User: The target is a STAS/SEC14 domain-containing protein from Shewanella.

Target sequence: MLMLLNEFSDNIVAVRLTNTVDSEDITSLLAEVQQRLQRYASVRIWYEFDKDFTSMTLGSLWEEATLSLFHLTDISRVVIISASEHSTGVANALAIMMPCQVEVFNAEQKTQARQWLVSDDKD

Starting nanobody, numbered sequentially along the chain: QVQLQESGGGLVEAGGSLRLSCLGSGLTVSSSLMGWFRQAPGKEREFVASITPRDGTTNYADSVKGRFTISRDNAKNTVYLQMSSLKPEDTAVYYCAGRSGSRRPVWGQGTQVTVSS

This is the structural model for those sequences.
């Protein structure tokens, strides 16, 4: 299950991932990113894995991130918050798939993660 | 040109072992986030194992923990997947993938692993 969070400025799409995240959830996320790109030159993403997270569909996200829906600069920065050893493996898989800067943090590093995500540092 | 090339796939009996290799070209595996993925017929690609740049922290899918080991040989610029106690459900095309910093990920062409009962 994928839930939108309202914690950041409108150019940041933030989501919490619980239980099973399927292709429909991923499609909804990509649609949200695409809608924000109508208003912003680039979007940043915050992925927050909950302790209840079990699995995520990665194939569809990989294809859309690399092939046709996004230009190289459309997603400029990604933060991934891992809640467990289980979600750390999925977090690393997601990090391999993204075409932009990605940082993986644990749940205790959220303050650092927020600062990194909103900073103006380039490449 | 940046490339990853898998090798070592094949047919093996259940309970057997197999080692996959992933040779990097134009990408330095010791400084890259490297991983193994697999895709069985009619299924989505799934995560198997990863190894982080520099400190080499490893992570595994629950389905392979205790049976599979990811490792690397920095002198050979190669990542390995040692598979033991293989099961028919491990049958898949295995892909190596990696990314260096913020660069786009690179994927190999895949190598078939078939585990017979």

Expert: All structures and binding effects here are model predictions, so experiments might show something different.

User: The first trial puts proline in place of the binder's Asn59, a CDR2 residue resting against the target's Gly89. Is that an improvement?

Expert: No, it's predicted to be on par, so the starting design remains the template. Proline touches target Thr88 as well as Gly89, and binder Ser50 gains a hydrogen bond to target Asn92, without any net benefit.

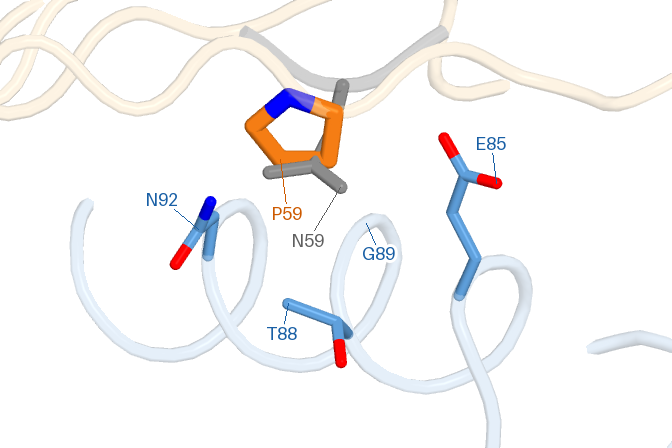
Proline (orange) in place of Asn59 (gray), with target Glu85, Thr88, Gly89 and Asn92 in blue. Only one of the repeated predictions is pictured each time, with dashes for its possible hydrogen bonds; only those that persist from model to model count as bonds in the text.

User: Evaluate valine in place of Pro105, which sits in CDR3 against target Ile96 and Met98: better, worse or equivalent?

Expert: A worse binder, by prediction, with no reliable pose. Valine is also nonpolar, so the loss may reflect the proline ring's role in shaping the loop.

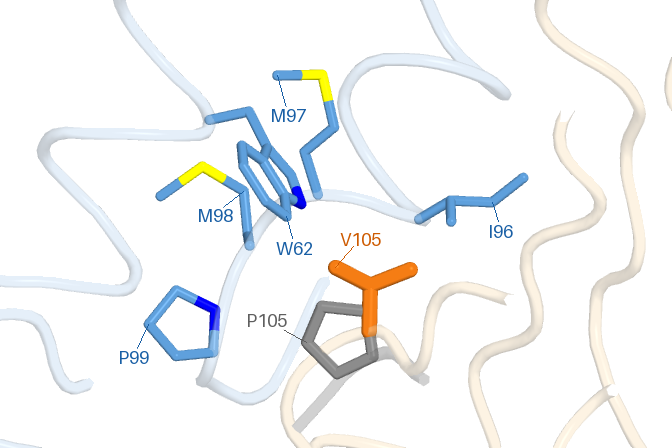
Valine in place of Pro105, overlaid on the earlier pose near target Ile96, Met97 and Met98.

User: Arg99 in CDR3 hydrogen-bonds to the target backbone at Ala95, Met98 and Cys100, and touches Ala95 and Val102. With proline in its place, does the binder hold on as well?

Expert: No, it's expected to hold on less well, and its placement becomes uncertain. Proline probably lacks both the reach and the hydrogen-bond donors to engage the carbonyls where the target's helix ends.

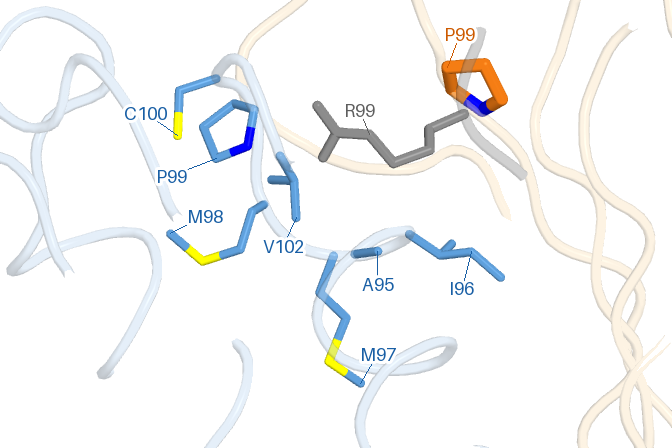
Proline in place of Arg99, with target Ala95, Met98, Cys100 and Val102.

User: Met34 in CDR1 only grazes target Ile96. Would tyrosine in its place leave binding unaffected?

Expert: Yes, predicted binding is essentially unaffected, and the template keeps methionine. Tyrosine is just as peripheral, suggesting this side chain contributes little to the interface.

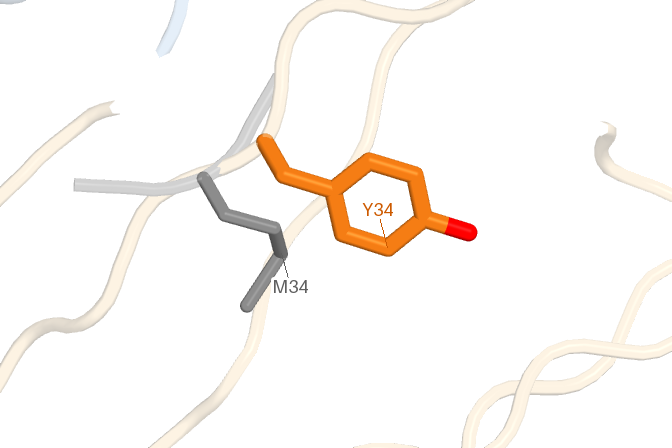
Tyrosine in place of Met34, with no target residue close enough to draw.

User: Is isoleucine in place of Arg99, the residue bonding to the target backbone, an improvement over the template?

Expert: No, it's a predicted step backward, with no dependable binding pose. Isoleucine might suit the target's Val102, but its side chain cannot donate hydrogen bonds, so hydrophobic packing alone seems insufficient here.

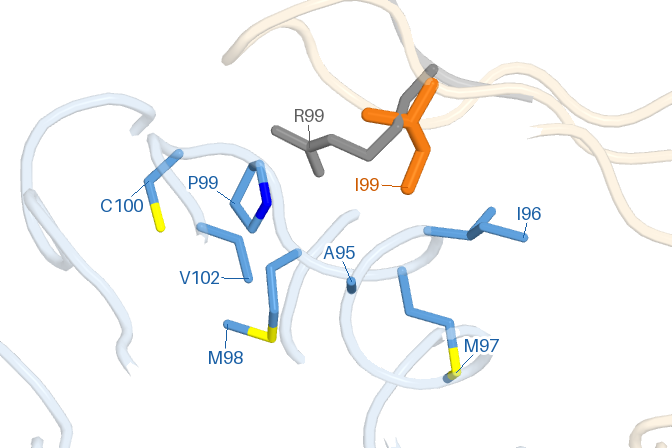
Isoleucine in place of Arg99, overlaid on the earlier pose near target Ala95, Met98, Cys100 and Val102.

User: Gly35 in CDR1 lies at the edge of contact with target Ile96. Is proline in its place better, worse or equivalent?

Expert: Worse, in the prediction, and the complex has no convincing arrangement. The ring may crowd a tight spot or distort the binder's backbone.

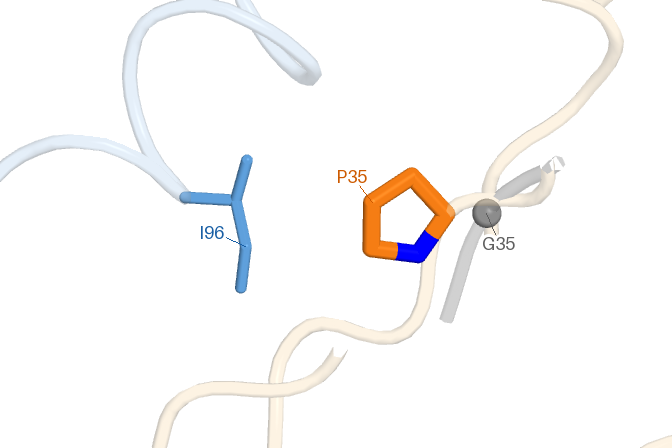
Proline in place of Gly35, with target Ile96.

User: Ser102 in CDR3 leans on target Gln101. With arginine in its place, does the binder still hold on as well?

Expert: Yes, and it's predicted to hold even better, so this becomes the template. Arginine leans on the same Gln101, which leaves the gain largely unexplained. A long, positive side chain may simply suit this acidic target.

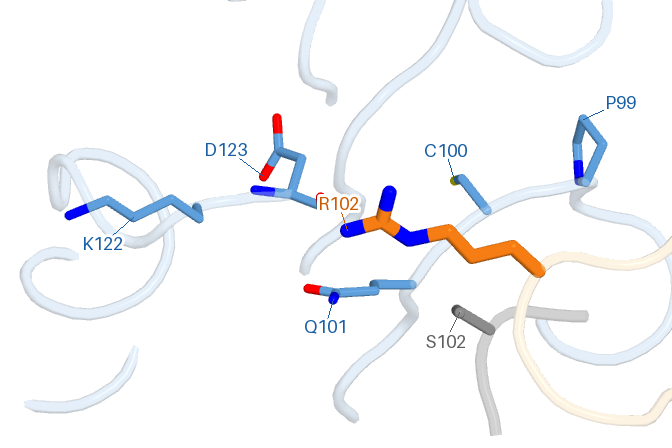
Arginine in place of Ser102, with target Gln101, Lys122 and Asp123.

User: Ser50 in CDR2 hardly reaches target Asn92. Is it true that asparagine in its place would leave binding unaffected?

Expert: No, predicted binding rises sharply, and the mutation joins the template. Asparagine packs against Asn92 and hydrogen-bonds to both that residue and the backbone of target Gly89. Binder Arg45 also gains a salt bridge to target Glu63, and binder Asn59 reaches target Thr88. The amide seems to have the length and polarity to fasten onto this helix.

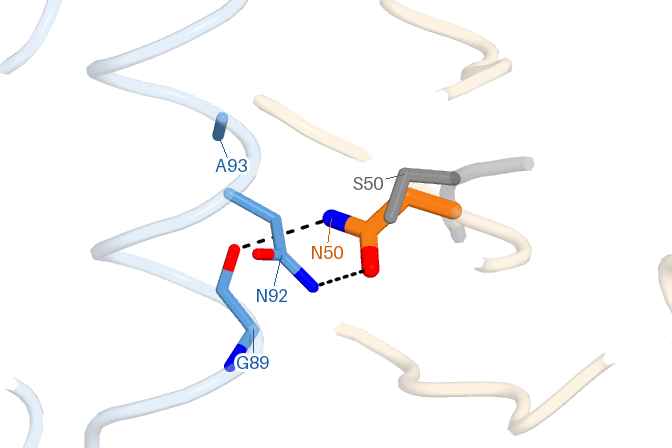
Asparagine in place of Ser50, with target Gly89, Asn92 and Ala93.

User: Is tyrosine in place of Gly35, at the fringe of target Ile96, an improvement?

Expert: No, it's a large step backward in the prediction, with no trustworthy pose. Glycine probably leaves room for Ile96 to nestle against the binder, and an aromatic ring would fill that space.

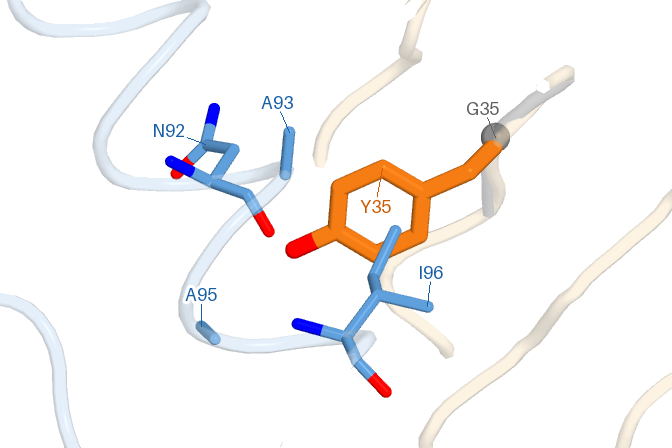
Tyrosine in place of Gly35, overlaid on the earlier pose near target Asn92, Ala93, Ala95 and Ile96.

User: Evaluate leucine in place of Asn50, which hydrogen-bonds to target Gly89 and Asn92. Better, worse or equivalent?

Expert: A worse binder, as modelled. Leucine touches target Asn92 and Ala93 but forms neither hydrogen bond. Binder Phe37, Phe47 and Asn59 lose contacts with the helix, while Arg102 gains some at target Val102 and Glu103. Since leucine is similar in size to asparagine, the polar amide is probably what matters.

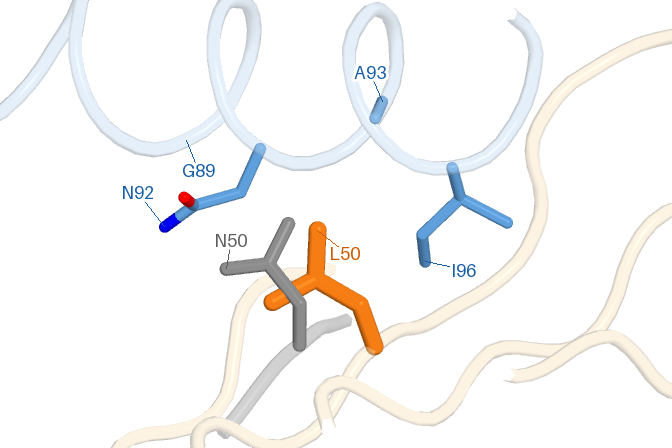
Leucine in place of Asn50, with target Gly89, Asn92, Ala93 and Ile96.

User: Asn59 now rests on target Thr88 and Gly89. With glutamate in its place, does the binder hold on as well?

Expert: No, its predicted hold is far weaker. Glutamate keeps only the Gly89 contact, though binder Arg102 picks up target Glu103. Neutral proline is tolerated here, so charge may be the problem, perhaps through repulsion from the target's Glu85.

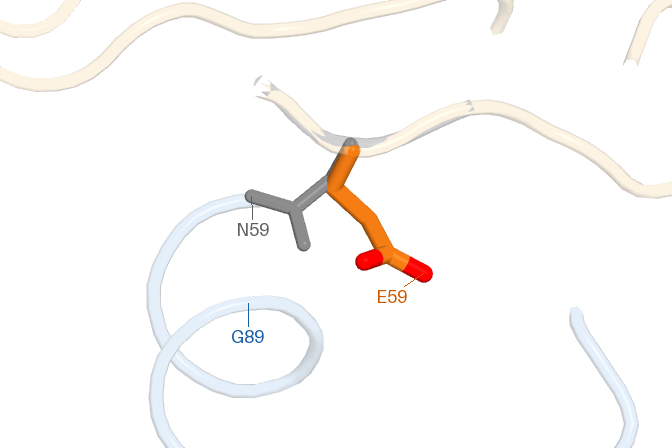
Glutamate in place of Asn59 beside target Gly89, with the old binder overlaid on the new pose.

User: In the template, Arg99 bonds to the backbone of target Ala95, Met98 and Cys100 and touches Val102. Would lysine in its place leave binding unaffected?

Expert: No, computed binding rises, making this the new template. Lysine keeps the bonds to Met98 and Cys100 and packs against target Ile96 and Val102, while binder Pro105 gains target Met97. That comes despite binder Arg102 losing target Glu103 and Trp116, and binder Arg104 losing a hydrogen bond to target Pro99. Unlike proline or isoleucine, lysine still offers the carbonyls a positive donor, and its slimmer tip may fit better than arginine's.

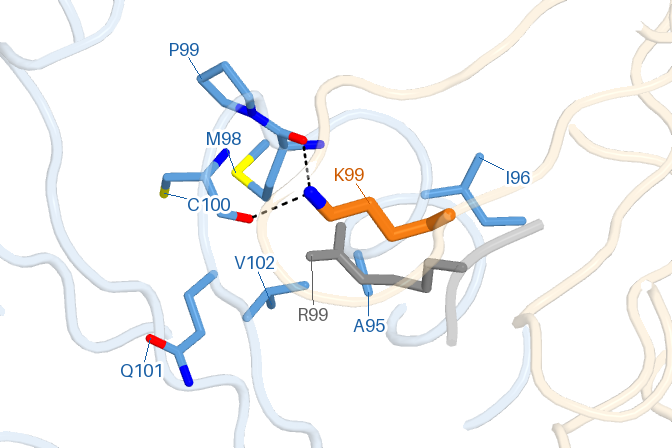
Lysine in place of Arg99, with target Ile96, Met98, Cys100 and Val102.

User: Is lysine in place of Gly35, which skims target Ile96, an improvement over the template?

Expert: No, the prediction is a major step backward, without a credible pose. Proline, tyrosine and lysine differ widely in chemistry yet all do worse, which points to a lack of room.

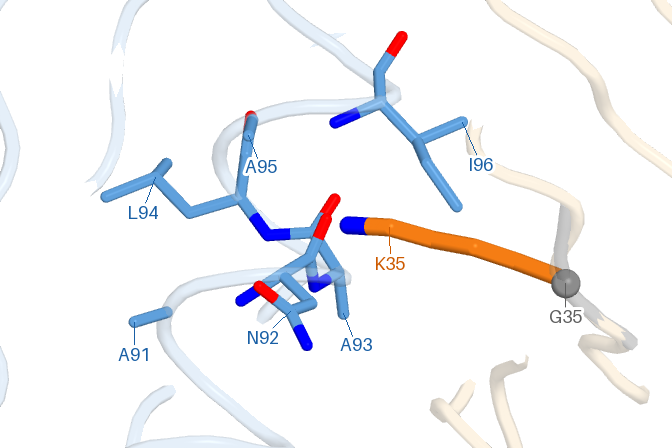
Lysine in place of Gly35, overlaid on the earlier pose near target Asn92, Ala93 and Ile96.

User: Leu33 in CDR1 lies against target Asn92 and Ile96. Is lysine in its place better, worse or equivalent?

Expert: Much worse, by prediction, and the binder has no settled position on the target. The mutation likely trades a snug hydrophobic contact with Ile96 for a charge that is costly to bury.

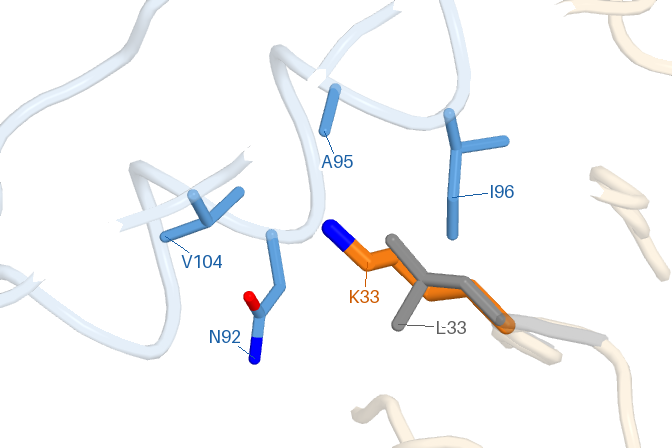
Lysine in place of Leu33, overlaid on the earlier pose near target Asn92, Ala95 and Ile96.

User: With serine back in place of Asn50, the hydrogen-bonding partner of target Gly89 and Asn92, does the binder hold on as well?

Expert: No, it's expected to hold far less well. Serine scarcely reaches Asn92, and both bonds disappear. Binder Arg45, Phe47 and Pro105 lose target Glu63, Val90 and Met97 respectively, although binder Arg104 gains target Pro99. Serine appears too short to do the amide's job.

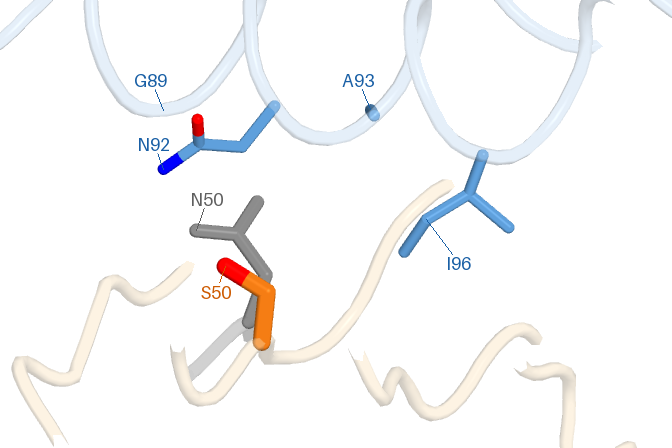
Serine in place of Asn50, with target Gly89, Asn92, Ala93 and Ile96.

User: Would glutamine in place of Met34, which just brushes target Ile96, leave binding unaffected?

Expert: Yes, essentially unaffected in the prediction, so the template stands. Like tyrosine, glutamine makes only marginal contact, consistent with a side chain facing away from the target.

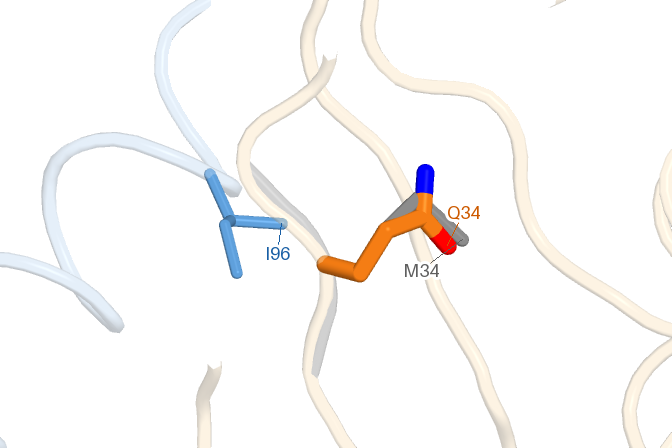
Glutamine in place of Met34, with target Ile96.

User: Which design is best overall, and what does this target want from a binder?

Expert: The best carries asparagine in place of Ser50, lysine in place of Arg99 and arginine in place of Ser102. It is predicted to bind far better than the starting design, with a confidently modelled interface.

Final sequence: QVQLQESGGGLVEAGGSLRLSCLGSGLTVSSSLMGWFRQAPGKEREFVANITPRDGTTNYADSVKGRFTISRDNAKNTVYLQMSSLKPEDTAVYYCAGKSGRRRPVWGQGTQVTVSS

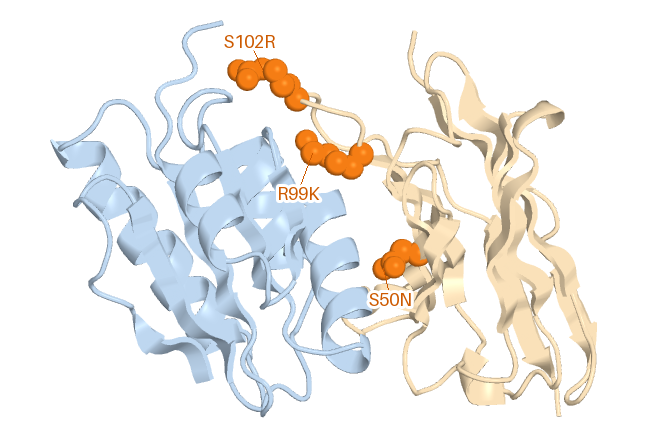
The whole final complex, with the target pale blue, the binder pale orange and the changed side chains as orange spheres.

The predictions favor a binder that grips the target's helix from Thr88 to Met97 and the loop after it. Binder Leu33, Phe37 and Pro105 give target Ile96 nonpolar company, with Gly35 apparently leaving it room, and Phe47 covers target Gly89, Val90 and Ala93.

The favored polar contacts are an amide at binder position 50 for target Gly89 and Asn92, and a long, positive donor at 99, preferably lysine, for the backbone of target Met98 and Cys100. Binder Arg102 hydrogen-bonds to target Gln101. In the framework, Arg45 pairs with target Glu63 and Glu44 bonds to the backbone of target Ser60, though no trial tests either.

Binder position 34 tolerates varied side chains, and 59 accepts asparagine or proline. The predictions argue against added bulk at 35, lysine at 33, glutamate at 59, valine at 105, and side chains at 50 or 99 that are too short or too nonpolar to make their hydrogen bonds.